Interviewer: How does a small helical binder cover a surface where greasy methionines and aromatic rings lie among lysines and arginines? That is the problem posed by this zinc ribbon domain-containing protein from Chryseobacterium.

The target is: MDQEVIDYIRNYFGNLMTDDEQSALKYHMYTSKTSEDSQMRRMMIERGWINQDPEVMKLLKNGYEEFEQNTMKRIMTETPEKIFFNNCPECGKLARTPLAKQCRHCGHSWRDE

The starting 71-residue minibinder is: NELEKNNLELLEFLEELYNLMFKLNEEKVKKFVEVYEKIMEKAKYVSKEARELAKYIFKFKVVEDLVEIVQ

Backbone model:
Amino acid sequence: MDQEVIDYIRNYFGNLMTDDEQSALKYHMYTSKTSEDSQMRRMMIERGWINQDPEVMKLLKNGYEEFEQNTMKRIMTETPEKIFFNNCPECGKLARTPLAKQCRHCGHSWRDE
Amino acid sequence: NELEKNNLELLEFLEELYNLMFKLNEEKVKKFVEVYEKIMEKAKYVSKEARELAKYIFKFKVVEDLVEIVQ
Repeated sequence: MDQEVIDYIRNYFGNLMTDDEQSALKYHMYTSKTSEDSQMRRMMIERGWINQDPEVMKLLKNGYEEFEQNTMKRIMTETPEKIFFNNCPECGKLARTPLAKQCRHCGHSWRDE
Repeated sequence: NELEKNNLELLEFLEELYNLMFKLNEEKVKKFVEVYEKIMEKAKYVSKEARELAKYIFKFKVVEDLVEIVQ
């Protein structure tokens, strides 16, 4: 799956992820730039913002990139109809967001729709 | 202390931003941009680690695209 499509689904249709998948994504994001013994990591743990349940950690066993690919593949297999792909009506390429009214690739605008 | 308080406030804004990623609509995009602006203001008063975390989360959320929409 193209990374552009993965990013689009992750950013705008994250509600299609399961609770465990959402927790795994959050774990990755919050732990990637904080050390295990830092004040920030302690605060995250104290607040319950980091979920380390075995099922969540299992999703990340082979790394974040594989987790992301597996998650988006599952979503496209099980609920593809729930995603609005905002493709440019002129060039057909995916817009940056579901709400964009101008194509970043060819410049076509559909603001008057 | 003050640094720890500022770090905590930044984390609370980041948590709010993270939760908005799962429910995108016109109201949530506007709220998302508001939270982003609070993070940028707070970022001057936090640790380097907190700033690096914020930058990393912004890469996931493609925040600049959402700001452009609201304009």

Designer: It has to bury the nonpolar groups while leaving the charges a partner or access to water. Every structure here is modelled, and every effect on binding is judged from the predicted interface, not measured.

Interviewer: The first trial makes the binder replacements F22K, L53F and L66V. What happens?

Designer: F22, in helix 1, lies against target G14 and Q22; L53, in helix 3, against target Y30 and K33; and L66, in helix 4, against target Y12. The trio is predicted to strengthen binding greatly and becomes the working design. K22 hydrogen-bonds to target Q22 and, backbone to backbone, to G14 and N15. F53 meets target Y30, T34, M40 and M44, while V66 keeps the old contact. The added polar bonds may help, but no replacement can be credited alone.

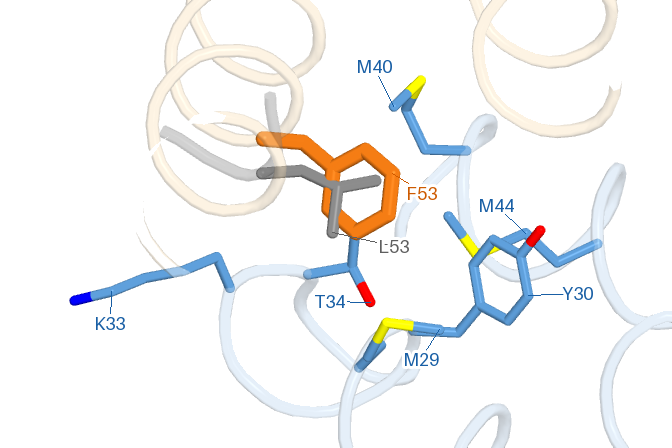
L53F beside target Y30, M40 and M44, with the old side chain gray, the new one orange and target residues blue. Dashes in these pictures mark polar contacts in a single prediction; some don't hold up in repeat predictions, and the text doesn't count them.

Interviewer: What about K22S with Y56A?

Designer: K22 has those bonds, and Y56 in helix 3 covers target M29, S32 and K33, hydrogen-bonding to S32. This pair ranks lower. Serine keeps the backbone bonds but loses target Q22, and alanine reaches only target K33. Removing the ring's broad coverage is a plausible cost.

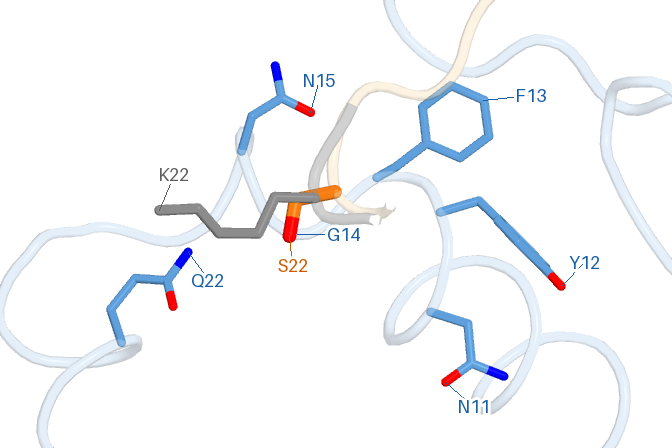
K22S near target G14, N15 and Q22.

Interviewer: And E26Y, A50L and I69L?

Designer: E26 touches target L99, A50 target M40, and I69 target T97 and L99. The variant is expected to be a far weaker binder. It cannot be placed reliably on the target, so there are no contacts to explain why.

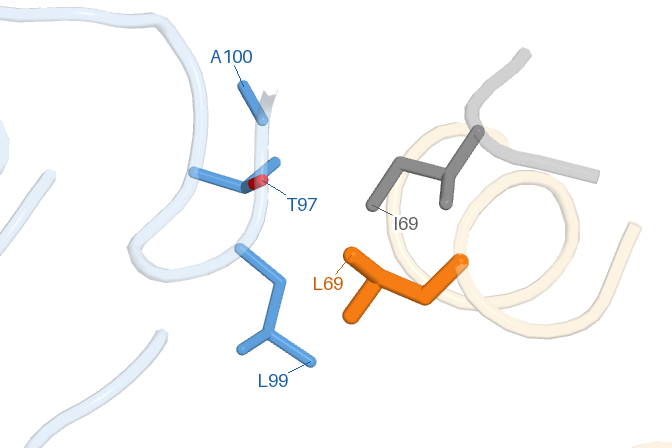
I69L with target T97, L99 and A100.

Interviewer: How do N7D and K61L fare?

Designer: N7, in helix 1, hydrogen-bonds to target Q39 and touches M40 and M43. K61, in helix 3, bonds to target R10 and N11, close to the arginine's positive charge. The pair is predicted to boost binding and joins the working design. D7 only grazes the methionines, binder E4 picks up the bond to target Q39, and L61 retains a backbone bond to target N11. Relief of charge repulsion may contribute.

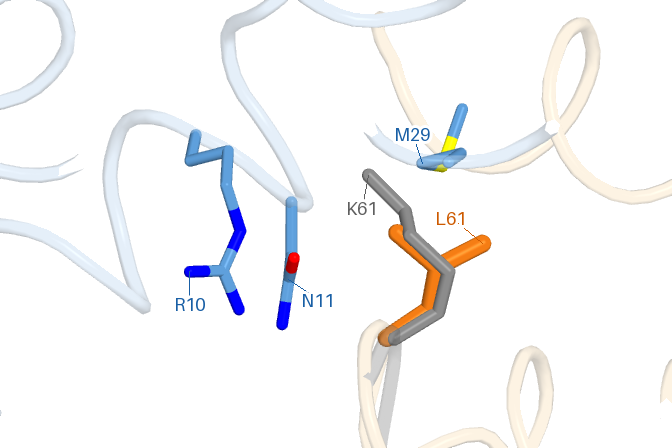
K61L beside target R10, N11 and M29.

Interviewer: What comes of F53L and V62G?

Designer: F53 now rests on target M29, Y30, M40 and M44, while loop residue V62 skims target N11 and Y12. This ranks higher, and both are carried forward. The restored leucine contacts target Y30, K33, M40 and M44, and binder E49 regains its bond to the target S35 backbone. G62 still makes little contact. Leucine may fit better, or glycine may ease the turn.

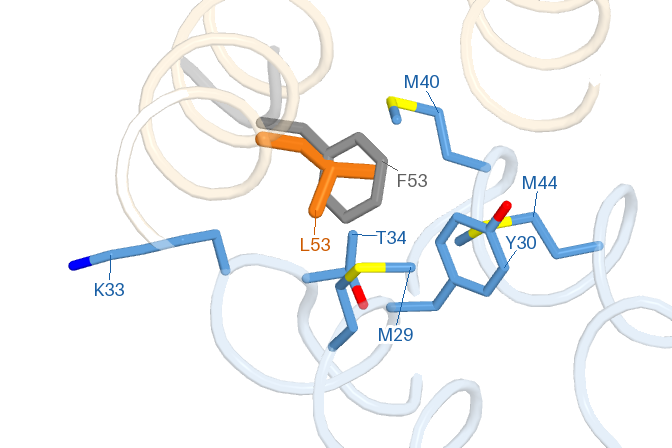
F53L among target Y30, K33, M40 and M44.

Interviewer: Suppose the replacements are K22S, K23N and V70A.

Designer: K22 bonds to target G14, N15 and Q22, neighbouring K23 touches target N15, and V70 has no consistent partner. The ranking is about level, so the working design stays. S22 preserves the backbone bonds and N23 the old contact. The lysine at 22 thus looks dispensable, which points toward Y56A as the earlier liability.

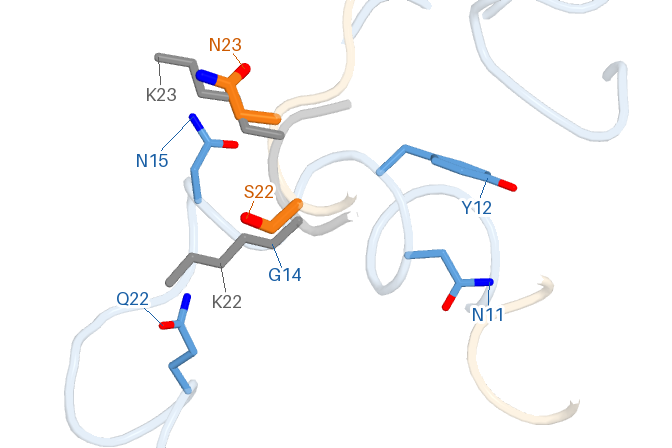
K22S and K23N near target G14, N15 and Q22.

Interviewer: What do E4D and L8D do?

Designer: Both sit early in helix 1, where E4 bonds to target Q39 and L8 lies across target M43, R47 and W49. They are expected to hurt badly. The shorter D4 scarcely reaches target Q39, and D8 forms a salt bridge with target R47 but leaves W49. A new charge pair apparently cannot repay the lost packing and hydrogen bond.

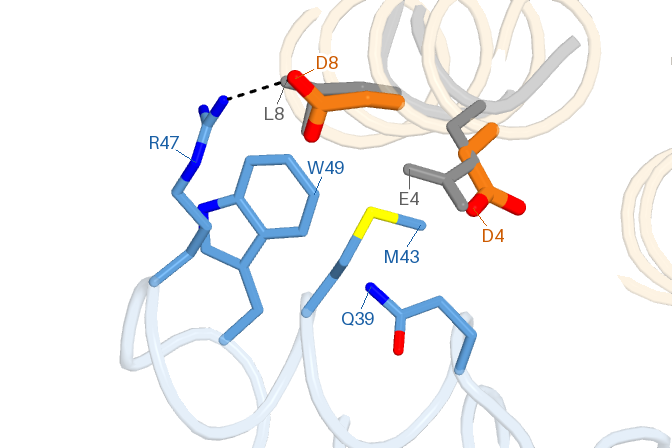
L8D and E4D with target Q39, M43, R47 and W49.

Interviewer: And K23N, A50G and F60R?

Designer: K23 touches target N15, and A50 target M40. F60, in helix 3, nestles among target R10, L25, H28, M29 and Y64. Predicted binding hardly moves, and none is kept. R60 loses target L25 and H28 and sits near the like charge of R10, but gains a hydrogen bond to target Y64 and a salt bridge to target E68. N23 holds its contact, while G50 nearly loses its own. Polar gains may offset lost packing.

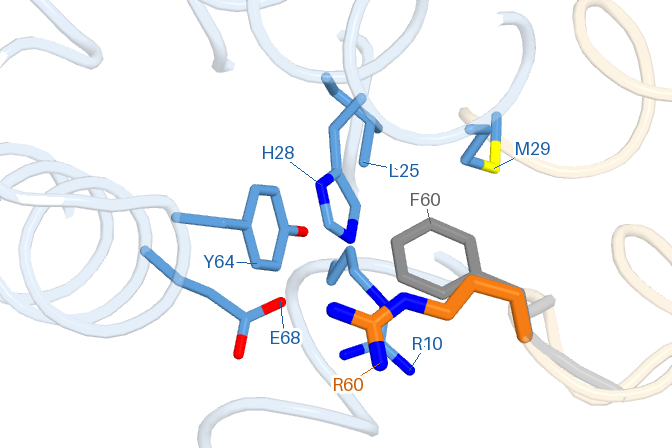
F60R among target R10, M29, Y64 and E68.

Interviewer: How about E4A, L53F and F60M?

Designer: E4 bonds to target Q39, L53 spans target Y30, K33, M40 and M44, and F60 fills the site just described. The set is predicted to diminish binding sharply. Neither A4 nor M60 holds a steady contact, and F53 shifts to target M44 and W49. Several supports seem to fail together, and phenylalanine at 53 featured in an earlier gain, so it cannot simply take the blame.

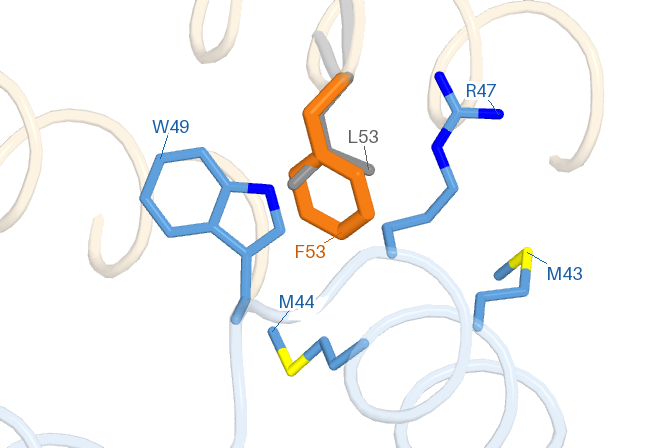
L53F near target M44 and W49, with the old binder laid onto the new pose.

Interviewer: What follows from Y18H, K22R and I69V?

Designer: Y18, in helix 1, covers target L25, K26 and M29; K22 engages target G14, N15 and Q22; and I69, in helix 4, meets target T97, L99 and A100. The variant ranks about the same and is set aside. H18 makes only glancing contacts and V69 loses target T97, while R22 adds a bond to the target G14 backbone. Small gains and losses may cancel.

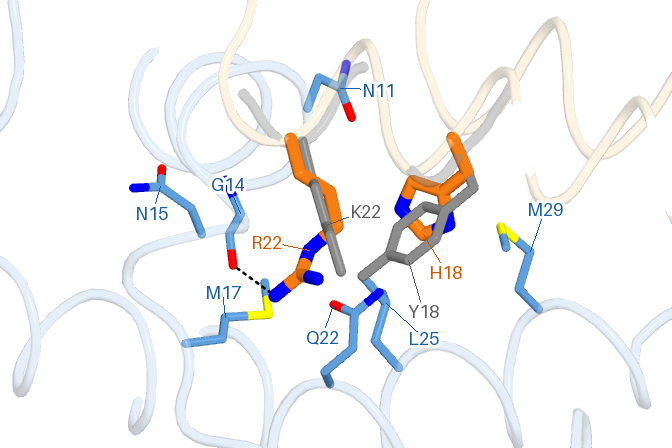
K22R and Y18H with target G14, Q22, L25 and M29.

Interviewer: And K22R paired with E49Y?

Designer: K22 has the same partners. E49, in helix 3, touches target T34 and M40 and hydrogen-bonds to target S38 and the S35 backbone. This pair is predicted to weaken binding. R22 keeps the backbone pairing and reaches target R10 and N11, but Y49 merely brushes target M40. Losing the carboxylate's hold on that loop is the likelier cause.

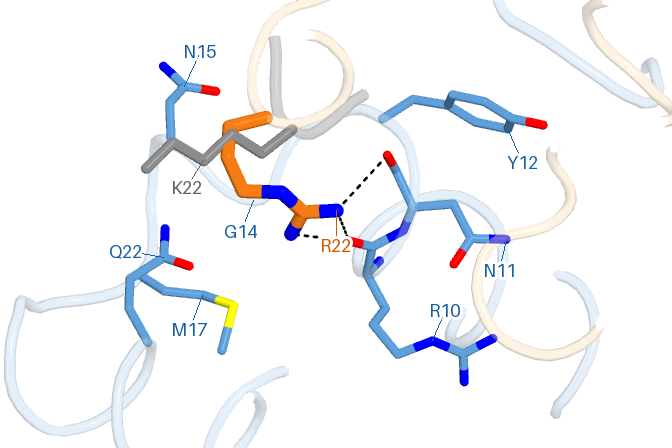
K22R near target R10, N11, G14 and N15.

Interviewer: Where do L8Q and G62R land?

Designer: L8 contacts target M43, R47 and W49, and G62 lies at the fringe of target N11 and Y12. Expected binding is essentially unchanged, so neither is adopted. Q8 leaves target W49 but still lies along M43 and R47, hydrogen-bonding to the latter. R62 bonds to the backbone of target R96, near its like charge. Both look like even trades.

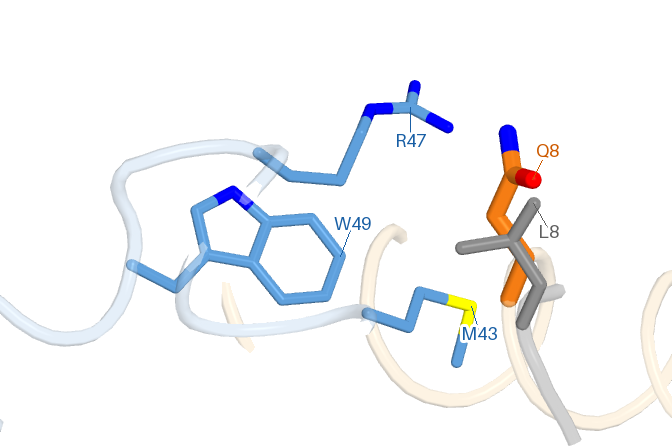
L8Q beside target M43, R47 and W49.

Interviewer: What about E15L and L24V?

Designer: E15, in helix 1, forms a salt bridge with target K26, hydrogen-bonds to Y30 and touches W49. Loop residue L24 meets target Y12 and L99. The result ranks far lower. V24 keeps those partners, whereas L15 retains only target W49. That implicates the lost glutamate, whose polar bonds leucine cannot supply.

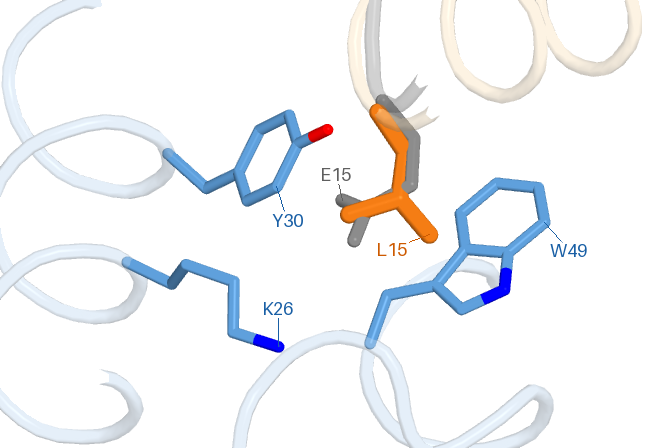
E15L with target K26, Y30 and W49.

Interviewer: How do L53I and D65V compare?

Designer: L53 lies against target Y30, K33, M40 and M44, while D65 in helix 4 lightly touches target Y12, R96 and T97. These are expected to hurt. V65 settles against target R96, I53 exchanges target Y30 for T34, and binder E49 loses target T34 and S35. Isoleucine branches nearer the backbone and may displace that glutamate.

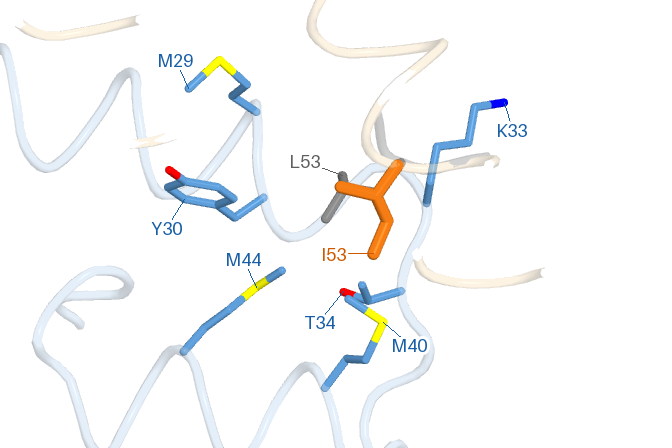
L53I among target Y30, T34, M40 and M44.

Interviewer: And L8F with E49N?

Designer: L8 covers target M43, R47 and W49, and E49 bonds to target S35 and S38. A much weaker binder is expected, and no dependable pose emerges. The ring might crowd its site, or the shorter amide might miss the loop, but that is conjecture.

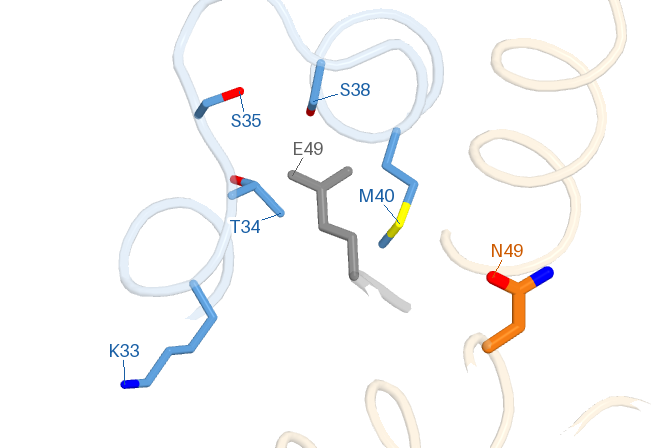
E49N near target T34, S35 and S38, with the variant laid onto the earlier design's pose.

Interviewer: What happens with L53R and L61K?

Designer: L53 sits among target Y30, K33, M40 and M44, while L61 touches target M29 and bonds through its backbone to N11. The pair is predicted to weaken binding severely. Its placement is too uncertain to read contacts, though added positive charge may be unwelcome near target K33 and R10.

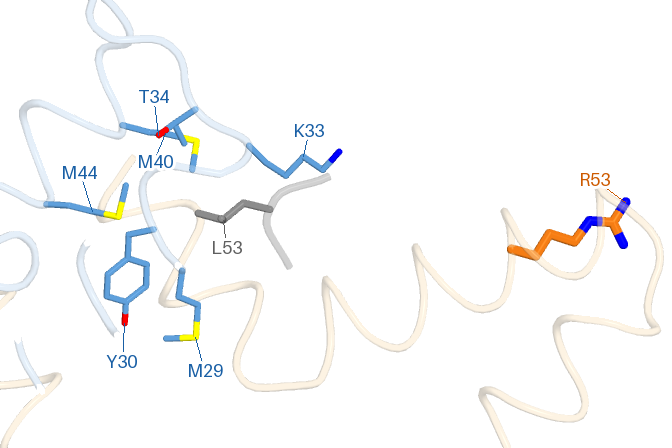
L53R near target Y30, K33 and M40, with the variant laid onto the earlier design's pose.

Interviewer: Which design ranks highest overall?

Designer: The working design from the fifth trial, which ranks far above the start and has a confidently predicted interface. It carries N7D, F22K, K61L, V62G and L66V, with leucine back at 53.

Its sequence is: NELEKNDLELLEFLEELYNLMKKLNEEKVKKFVEVYEKIMEKAKYVSKEARELAKYIFKFLGVEDVVEIVQ

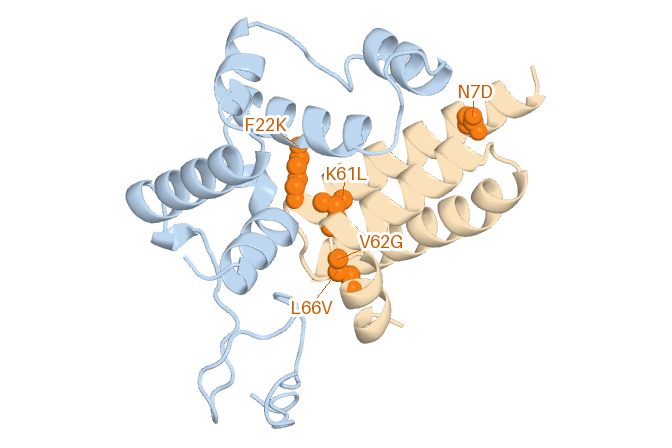
The whole final complex, with the target pale blue, the binder pale orange and side chains that differ from the start as orange spheres.

Interviewer: So what does this target want from a binder?

Designer: The replacements came in groups, so preferences at single positions are inferences. Binder helices 1 and 3 carry most of the interface. The predictions favor glutamate at 15 for target K26 and Y30, and at 49 for the target loop around S35 and S38, and probably at 4 for target Q39. They favor leucine at 53 against the methionines, tyrosine at 56, and a side chain at 8 that lies along target M43 and R47, such as leucine or glutamine. Position 60 accepts phenylalanine or an arginine that finds polar partners, while 22 works mainly through its backbone and tolerates lysine, serine or arginine.

They disfavor stripping the polar bonds from 15 or 49, aspartate at 8, alanine at 56, and positive charge at 53 or 61. In these models, the target wants its nonpolar patches covered and the polar groups around them answered by side chains long enough to reach.